Nanobody substitutions against a Bacillaceae tetratricopeptide repeat protein

The target is a tetratricopeptide repeat protein from Bacillaceae, with the sequence: MNRYEESYHLYDEGMVRFENGDYPSSLNCFLKSCELNEHFKTYSRIGECLTKLGKQNESVTYMKKAFELNPNNDKVSLQYSEALIMSGNIIRAREILIRLIDRNSSYKPAKIVLDKISRLNK

The starting nanobody, numbered sequentially along its chain, is: QVQLVESGGGLVQSGDSLRLSCTASGRTSSINAMGWYRQAPGKRRELVADITRSGSTYYADSVKGRFTISRDNTKDTVYLQMNSLKPEDTAVYYCNADVDDRSFGYWGKGTQVTVSS

In silico complex, binder last:
């Protein structure tokens, strides 16, 4: 089994455990998957596991990594913007959300988040 | 159930151009983005460029201004125009079709691009 096939298998196993709510085991699978094949989806999942485990500071780091690998992905852009908001970096989060909406005006989650942080400025 | 076939690779000299194509078949209506990754010998596979269903494009810093991704929606085909090629661009180029966040999507078998100095 080449490294990419093994990485994909570990990612799928991680998703099964994630869907079952076993976040510590899921995180381990995603970390191993990422060691074999660095991918923005895997960083996103690592961040999600860390958030579920209450490790938000570590989660922000992985959400940033995911965004940097593919800033054109709508989910990853939204996830990083939400992590930035939780870390108090509202200005950067707004920039990402505006660009996301501009490229995909039908992506409602971004509009909802942008509206919420606009109200916080009052 | 999406199949991807790449073509257009080859051996060229520094400064030359190549155009890669990738045609998708099967359940192509589920594709949200298509793009190109590359892997040089001993290196990790890296995202080079992608284009979403809505036409939004992304380029890695190393290829900005030299590479252009485009899409022919009537043929489920994406193209990568590679200009001003450098030896550092030598790699196997893989097409990827992104479907959802549950999986890594679908991958082509890759096409070799070799740029001699």
């Amino acid at each position: 089994m080449n490294r990419y096939e093994e990485s994909y298998h570990l990612y799928d196993e991680g998703m099964v455990r994630f869907e079952n709510g076993d976040y510590p085991s899921s995180l381990n699978c995603f970390l191993k998957s990422c060691e074999l094949n660095e991918h923005f989806k895997t960083y996103s999942r690592i961040g999600e596991c860390l958030t579920k485990l209450g490790k938000q500071n570590e989660s922000v780091t992985y959400m940033k990594k995911a965004f940097e690998l593919n800033p054109n992905n709508d989910k990853v852009s939204l996830q990083y913007s939400e992590a930035l908001i939780m870390s108090g970096n509202i200005i950067r989060a707004r920039e990402i959300l505006i660009r996301l909406i501009d490229r995909n005006s039908s992506y409602k989650p971004a509009k909802i988040v942008l509206d919420k942080i606009s109200r916080l400025n009052k | 159930q999406v199949q991807l076939v790449e073509s257009g690779g080859g051996l060229v000299q520094s400064g030359d151009s190549l155009r890669l194509s990738c045609t998708a078949s099967g359940r192509t209506s589920s594709i949200n983005a298509m793009g190109w990754y590359r892997q040089a010998p001993g290196k990790r596979r890296e995202l080079v460029a992608d284009i979403t269903r809505s036409g939004s494009t992304y380029y890695a810093d190393s290829v900005k201004g030299r590479f252009t991704i485009s899409r022919d929606n009537t043929k489920d085909t994406v193209y990568l125009q590679m200009n001003s090629l450098k030896p550092e661009d030598t790699a196997v180029y893989y097409c990827n079709a992104d479907v959802d966040d549950r999986s890594f999507g679908y991958w082509g078998k890759g096409t070799q691009v070799t740029v001699s100095s």

All structures and binding effects here are computed predictions, not measurements.

Trial 1 makes Y58->T in CDR2 and R102->D in CDR3. Y58 packs against target P71 and N72, while R102 forms salt bridges with target D12 and E19 and lies against M15 and E19. The result is predicted to be a much looser binder than the starting design, which remains the current lead. No reliable pose emerges. Aspartate probably repels the acidic residues that arginine pairs with, and threonine offers less packing surface than tyrosine.

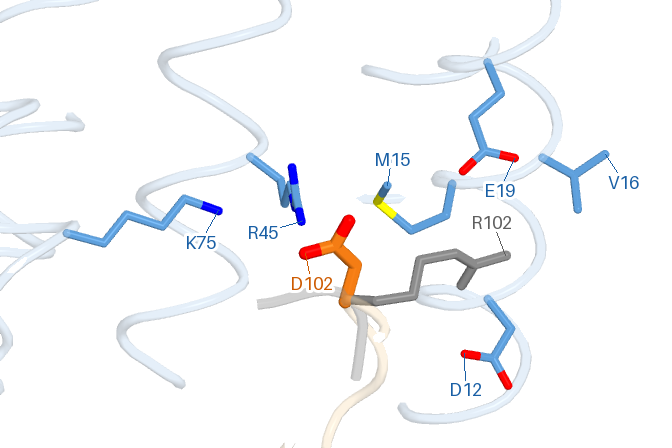
R102->D near target D12, M15 and E19, with the old side chain gray, the new one orange and target residues blue. Only one of the repeated predictions is pictured each time, with dashes for its possible hydrogen bonds; the text follows the consensus of the predictions, so the two can differ.

Trial 2 combines S54->R with R102->P. In CDR2, S54 hydrogen-bonds to the backbone of target R103, and R102 bridges target D12 and E19. Predicted binding after these substitutions is worse than that of the current lead. The variant has no dependable placement. Proline removes the positive charge and constrains the loop, a plausible cause, although the change at 54 is not tested separately.

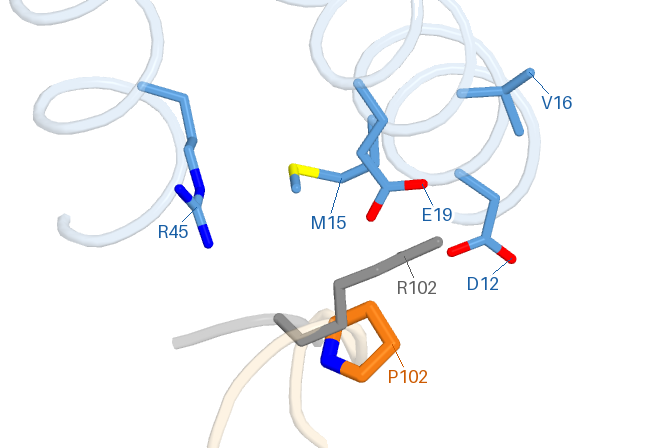
R102->P beside target D12, M15 and E19.

Trial 3 makes D98->Y and S103->D in CDR3. Both original residues engage target K41, D98 through a salt bridge and S103 through a backbone hydrogen bond. With these applied, binding is expected to be greatly reduced, and the binding geometry becomes uncertain. Tyrosine cannot replace the charge pairing, and a new carboxylate at 103 may sit poorly near target D12.

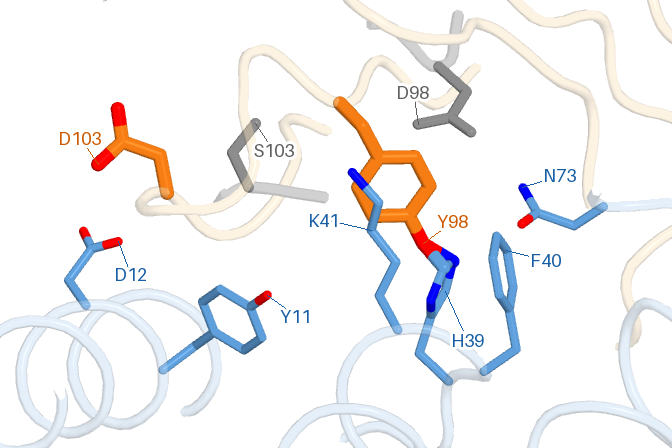
D98->Y and S103->D with target Y11, D12 and K41.

Trial 4 pairs T52->N with R102->V. T52, in CDR2, only grazes target N72, whereas R102 holds two acidic partners. Should the binder carry both, its affinity is predicted to fall. The model finds no convincing complex. Valine is short and uncharged, so losing the salt bridges seems a likelier cause than altering a marginal contact.

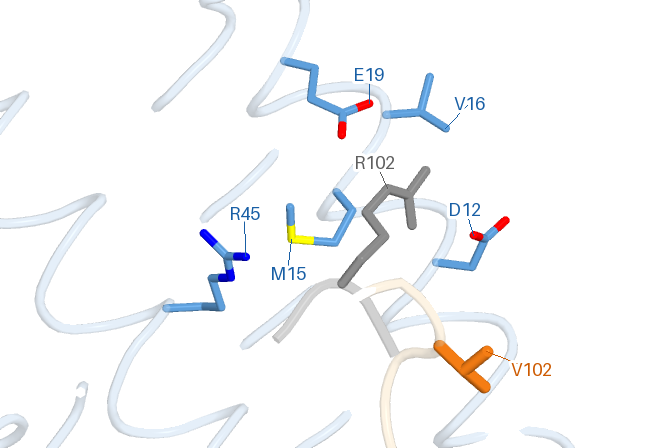
R102->V laid onto the earlier design's pose, near target D12, M15 and E19.

Trial 5 makes T52->S, at the edge of target N72, and R102->P, opposite target D12 and E19. This variant is modelled as a far looser binder than the current lead, again without a trustworthy pose. Proline at 102 now accompanies a loss with two different partner substitutions, which strengthens the suspicion that removing arginine is costly.

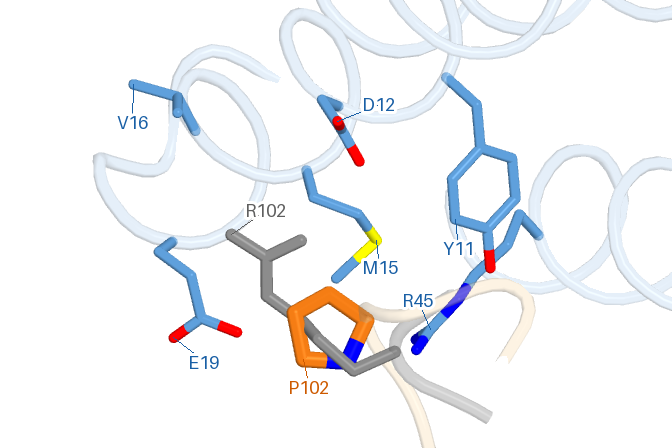
R102->P with target Y11, D12, M15 and E19.

Trial 6 introduces S56->P and R102->H. The backbone of S56, in CDR2, hydrogen-bonds to target N72, and the residue rests against target R103; R102 pairs with target D12 and E19. Computed binding is worse than that of the current lead, and the pose is unresolved. Proline has no backbone NH to donate, while histidine is shorter than arginine and mostly neutral, so both sites may suffer.

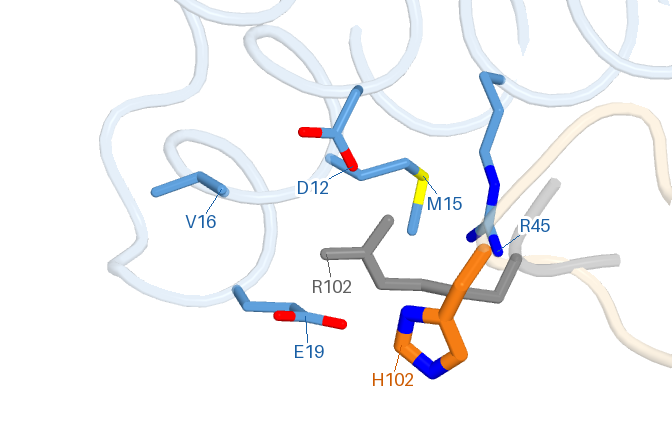
R102->H facing target D12, M15 and E19.

Trial 7 makes D50->A and Y58->V in CDR2. D50 hydrogen-bonds to target N70 and N72, and Y58 covers target P71 and N72. With this pair applied, predicted binding is sharply reduced. No clear docking arrangement remains. The smaller side chains presumably strip both polar bonds and aromatic packing from the same target loop.

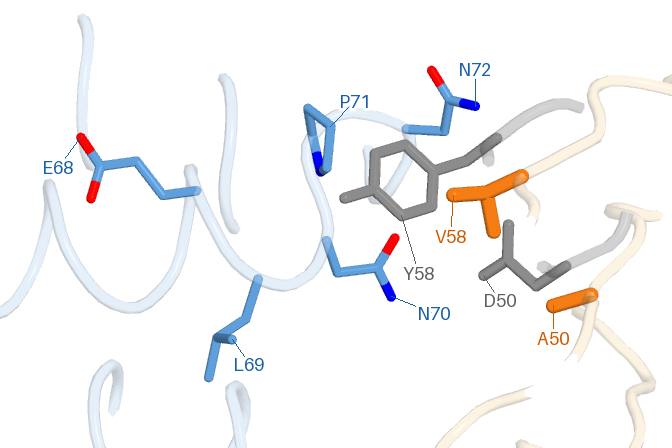
D50->A and Y58->V beside target N70, P71 and N72.

Trial 8 makes T57->I in CDR2 and S103->T in CDR3. T57 brushes target N72, and the backbone of S103 bonds to target K41. Should the binder carry these substitutions, its affinity is expected to rise, and this variant becomes the current lead. I57 still only brushes N72 and T103 keeps the backbone bond, so the contacts do not explain the gain. Either substitution might help by steadying the local conformation.

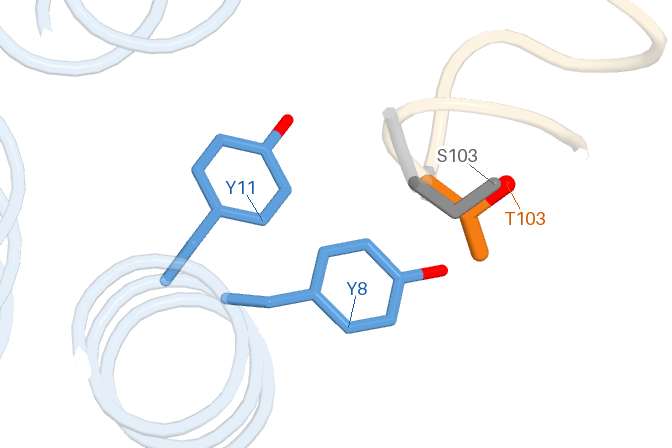
S103->T near target Y8 and Y11.

Trial 9, built on that lead, makes R102->P and G105->D in CDR3. R102 bridges target D12 and E19 and packs against M15, while G105 makes only glancing contact with target K41. The resulting binder is predicted to be much looser than the current lead, and it cannot be placed reliably. Besides losing the arginine, the loop gives up a flexible glycine, which may hinder its fit.

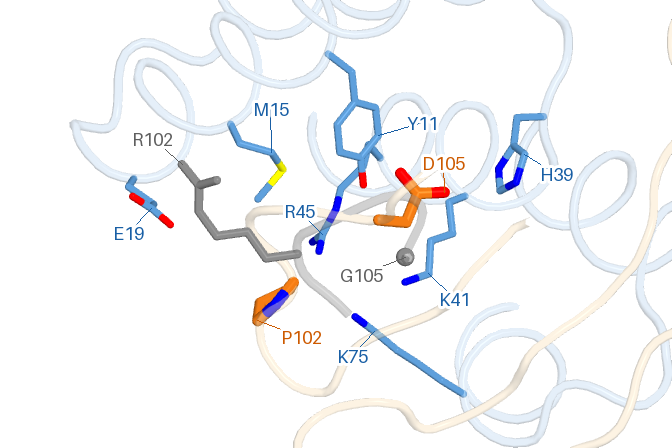
R102->P and G105->D with target M15, E19, H39 and K41.

Trial 10 makes S30->R and S54->R. S30, in CDR1, has no persistent contact with the target, and S54 bonds to the backbone of target R103. Modelled binding is on par with that of the current lead, so neither is kept. R30 makes no lasting contact, while R54 hydrogen-bonds to target N104 and S106 and packs against N104. The new contacts may simply offset the lost one. Arginine evidently fits at 54, pointing back to proline as the likelier problem in trial 2.

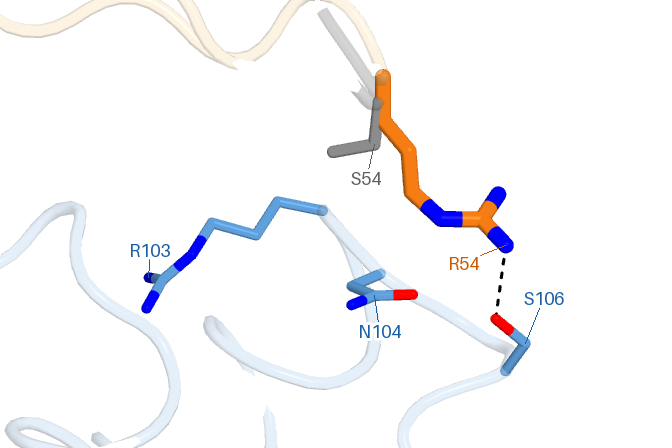
S54->R alongside target R103, N104 and S106.

Trial 11 combines S56->T and D98->V. In the current lead, S56 bonds to target N72 through both backbone and side chain and leans on target R103; D98 pairs with target K41. With both applied, binding is expected to be strongly reduced. The pose is no longer well defined. Valine removes the charge facing K41, and threonine's extra methyl may crowd the contact with N72.

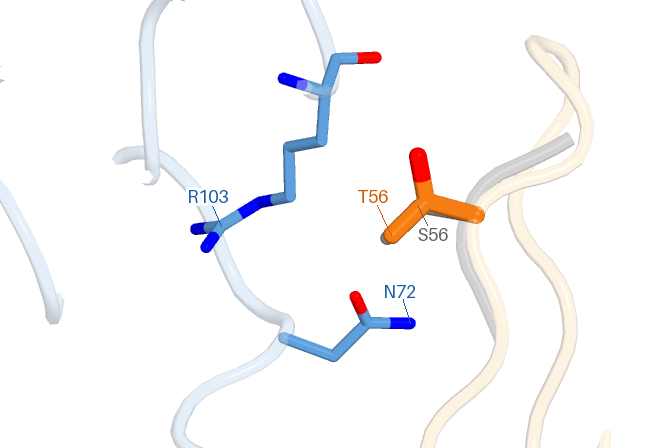
S56->T laid onto the earlier design's pose, beside target N72 and R103.

Trial 12 makes R102->K and G105->F. R102 spans target D12 and E19, and G105 sits at the fringe of target K41. Should the binder carry this pair, its computed affinity falls steeply, with no credible pose. Lysine keeps the charge but may not bridge two carboxylates as arginine's broad guanidinium does. A bulky ring in place of glycine could equally be responsible.

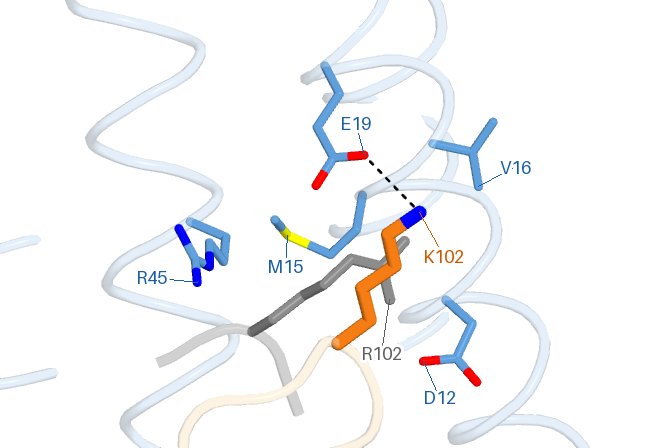
R102->K near target D12, M15 and E19.

Trial 13 makes M34->L and S54->R. M34, in CDR1, has no regular target contact, and S54 bonds to the backbone of target R103. This variant is predicted to be a far tighter binder and becomes the current lead, carrying both substitutions forward. R54 again engages target N104 and S106, while L34 stays out of the interface. In the framework, binder R45 gains a backbone hydrogen bond to target N37, and binder R44 comes close to the like-charged target R3. Since R54 brings no net gain in trial 10, L34 may help through internal packing, but it is never tested alone and the contacts do not settle the matter.

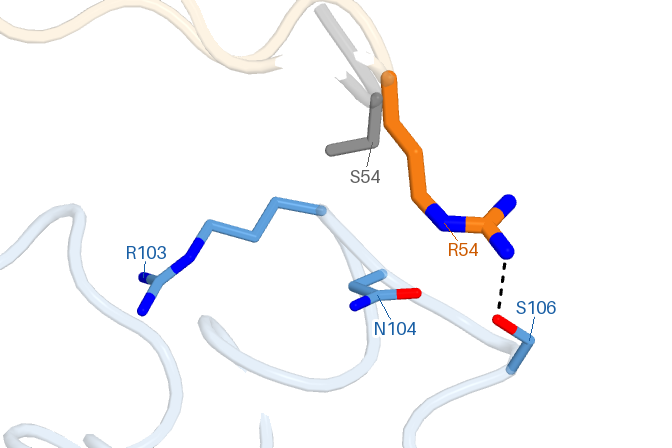
S54->R with target R103, N104 and S106.

Trial 14 makes S56->G and D101->E. S56 hydrogen-bonds to target N72 and packs against R103. D101, in CDR3, forms salt bridges with target R45 and K75, and its backbone also bonds to that arginine. Predicted binding is far worse than that of the current lead. G56 scarcely reaches either partner. E101 keeps both salt bridges, but its backbone bond moves to target Y11. Binder R45 also loses its bond to target N37, and R54 its packing on target N104. A weakened CDR2 grip and a shifted CDR3 could both contribute.

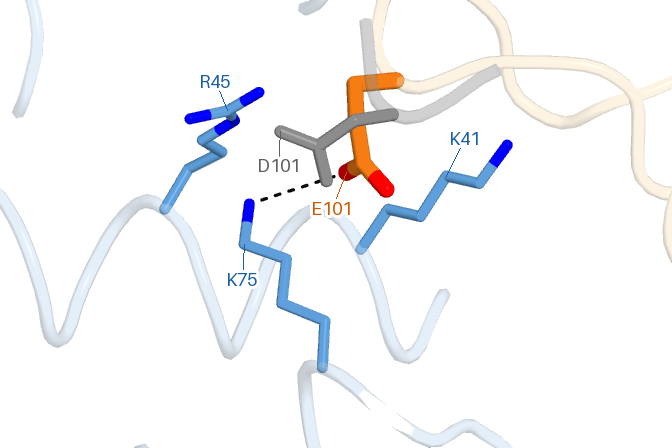
D101->E among target K41, R45 and K75.

Trial 15 makes D98->E and F104->M in CDR3. D98 pairs with target K41, and F104 packs among target Y4, Y8, Y11, H39 and K41. With these applied, modelled binding is greatly reduced. E98 keeps the salt bridge and adds packing on target F40, but M104 loses Y4 and K41. Binder Q39 and W107 gain hydrogen bonds to target Y4 and Y8 respectively, yet R102 loses its bridge to target D12, and the framework bond to target N37 disappears. Methionine probably fills the aromatic pocket less well, and the longer acid may displace the loop.

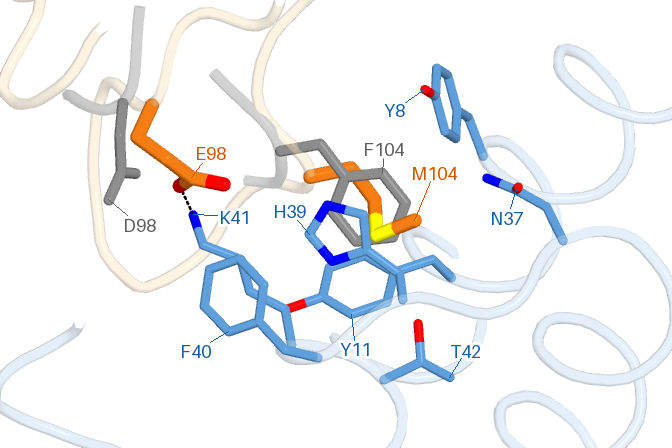
D98->E and F104->M with target Y8, Y11, H39, F40 and K41.

Trial 16 makes D50->F and F104->K. D50 hydrogen-bonds to target N72, and F104 occupies the tyrosine-lined pocket. Should the binder carry both, its affinity is expected to drop sharply. The complex cannot be modelled with confidence. Phenylalanine cannot supply the hydrogen bond, and lysine would put a charge into a largely aromatic site near target K41, so either could be disruptive.

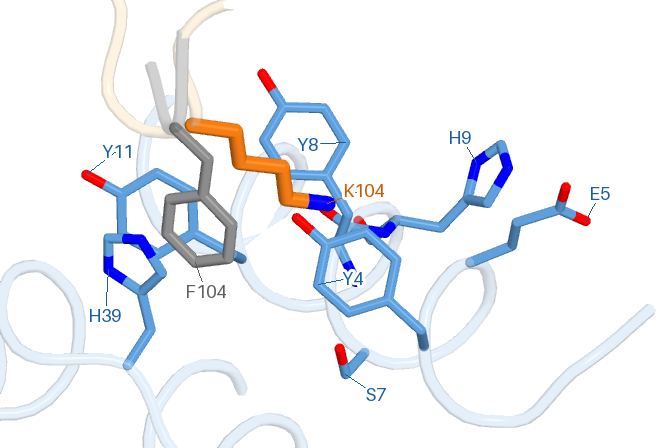
F104->K laid onto the earlier design's pose, near target Y4, Y8, Y11 and H39.

Trial 17 makes S56->K and Y58->F. S56 bonds to target N72 and rests on R103, while Y58 packs against target P71 and N72. The resulting binder is computed to be much looser than the current lead. F58 preserves the packing, and K56 retains the backbone bond and the R103 contact but lacks serine's side-chain bond to N72. That loss, with a positive charge beside target R103, is a likely explanation, though the missing tyrosine hydroxyl may also matter.

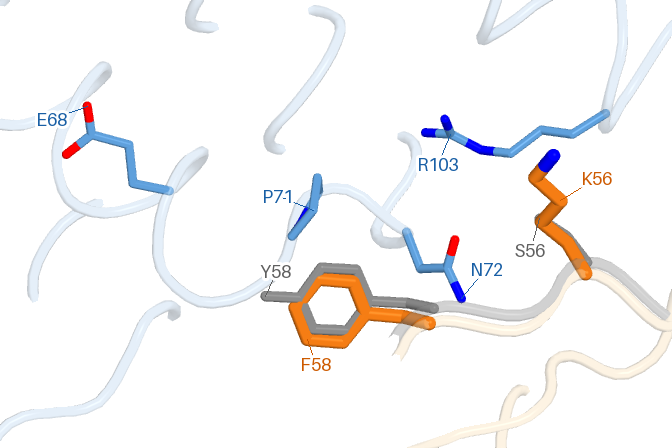
S56->K and Y58->F beside target P71, N72 and R103.

Trial 18 makes R54->Y and F104->L. R54 hydrogen-bonds to target N104 and S106, and F104 fills the aromatic pocket. Binding after these substitutions is predicted to be worse than that of the current lead. Y54 keeps only the packing on N104. L104 gains a backbone bond to target H39 but, like methionine, loses target Y4 and K41. D98 and D101 gain bonds to target N73 and Y11 respectively, while R102 loses its backbone bond to Y11 and the framework loses its bond to target N37. The smaller side chain at 104 may let the loop settle differently.

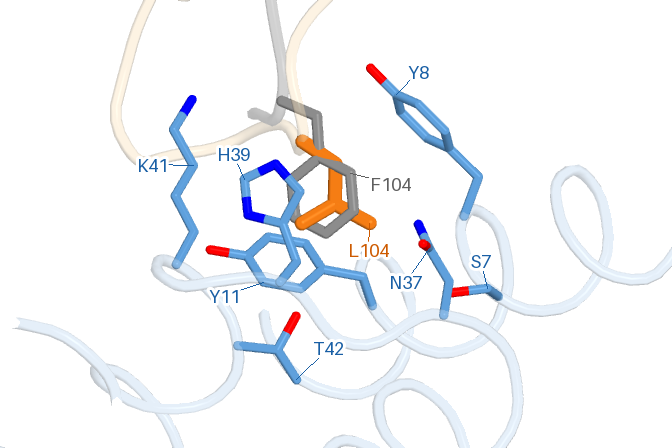
F104->L with target Y8, Y11, H39 and K41.

Trial 19 makes R54->E and F104->Y. R54 engages target N104 and S106, and F104 lies among the target's tyrosines, H39 and K41. With this pair applied, binding is expected to be maintained, and the current lead stays. E54 packs on N104 but loses the hydrogen bonds and sits near the like-charged target D74. Y104 gives up K41, keeps Y4, Y8, Y11 and H39, and adds a hydrogen bond to target T42. Both positions may tolerate these residues, or a gain at one may mask a loss at the other.

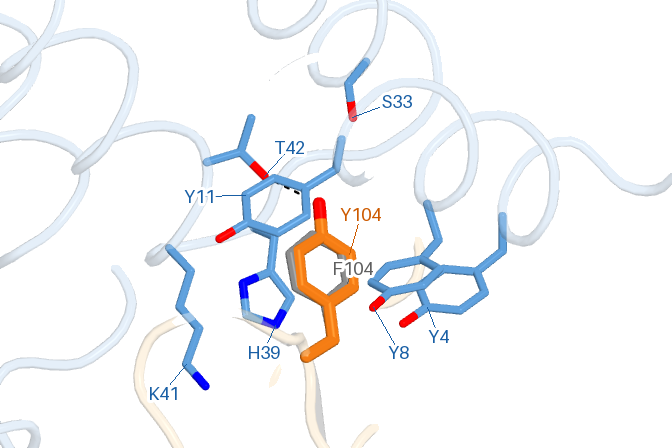
F104->Y among target Y4, Y8, Y11, H39 and T42.

The best design overall comes from trial 13 and carries M34->L, S54->R, T57->I and S103->T. It has a confidently modelled interface and is predicted to bind far better than the start. Its sequence is: QVQLVESGGGLVQSGDSLRLSCTASGRTSSINALGWYRQAPGKRRELVADITRRGSIYYADSVKGRFTISRDNTKDTVYLQMNSLKPEDTAVYYCNADVDDRTFGYWGKGTQVTVSS

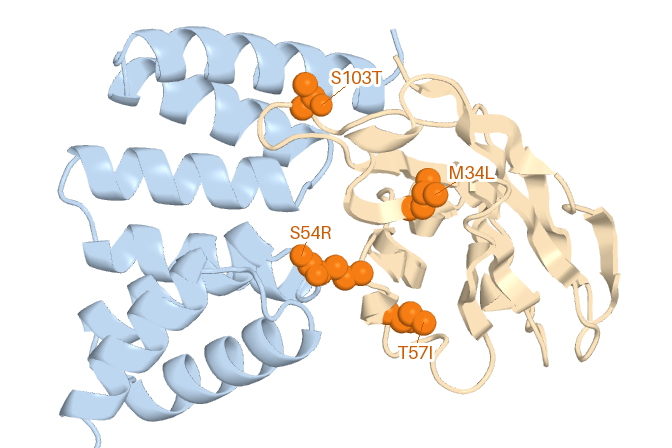
The whole final complex, with the target pale blue, the binder pale orange and side chains that differ from the start as orange spheres.

Because substitutions come in pairs, the preferences at single positions are inferences. In CDR3, the predictions favor matched charges: arginine at 102 for target D12 and E19, and aspartates at 98 for target K41 and at 101 for target R45 and K75. Every variant that replaces one of these fares worse, even when the charge is conserved. Position 104 appears to need an aromatic ring, phenylalanine or tyrosine, that reaches target Y4 as well as Y8, Y11 and H39.

In CDR2, the predictions favor D50 and a small, hydroxyl-bearing S56 for hydrogen bonding to target N72, with Y58 packed against P71. Position 54 seems more permissive, with arginine reaching target N104 and S106. The improved designs leave these core residues intact and include modest changes at 34, 57 and 103. The modelling argues against proline at 56 or 102, aliphatic or charged residues at 104, and lysine beside target R103, and it gives no support to replacing G105.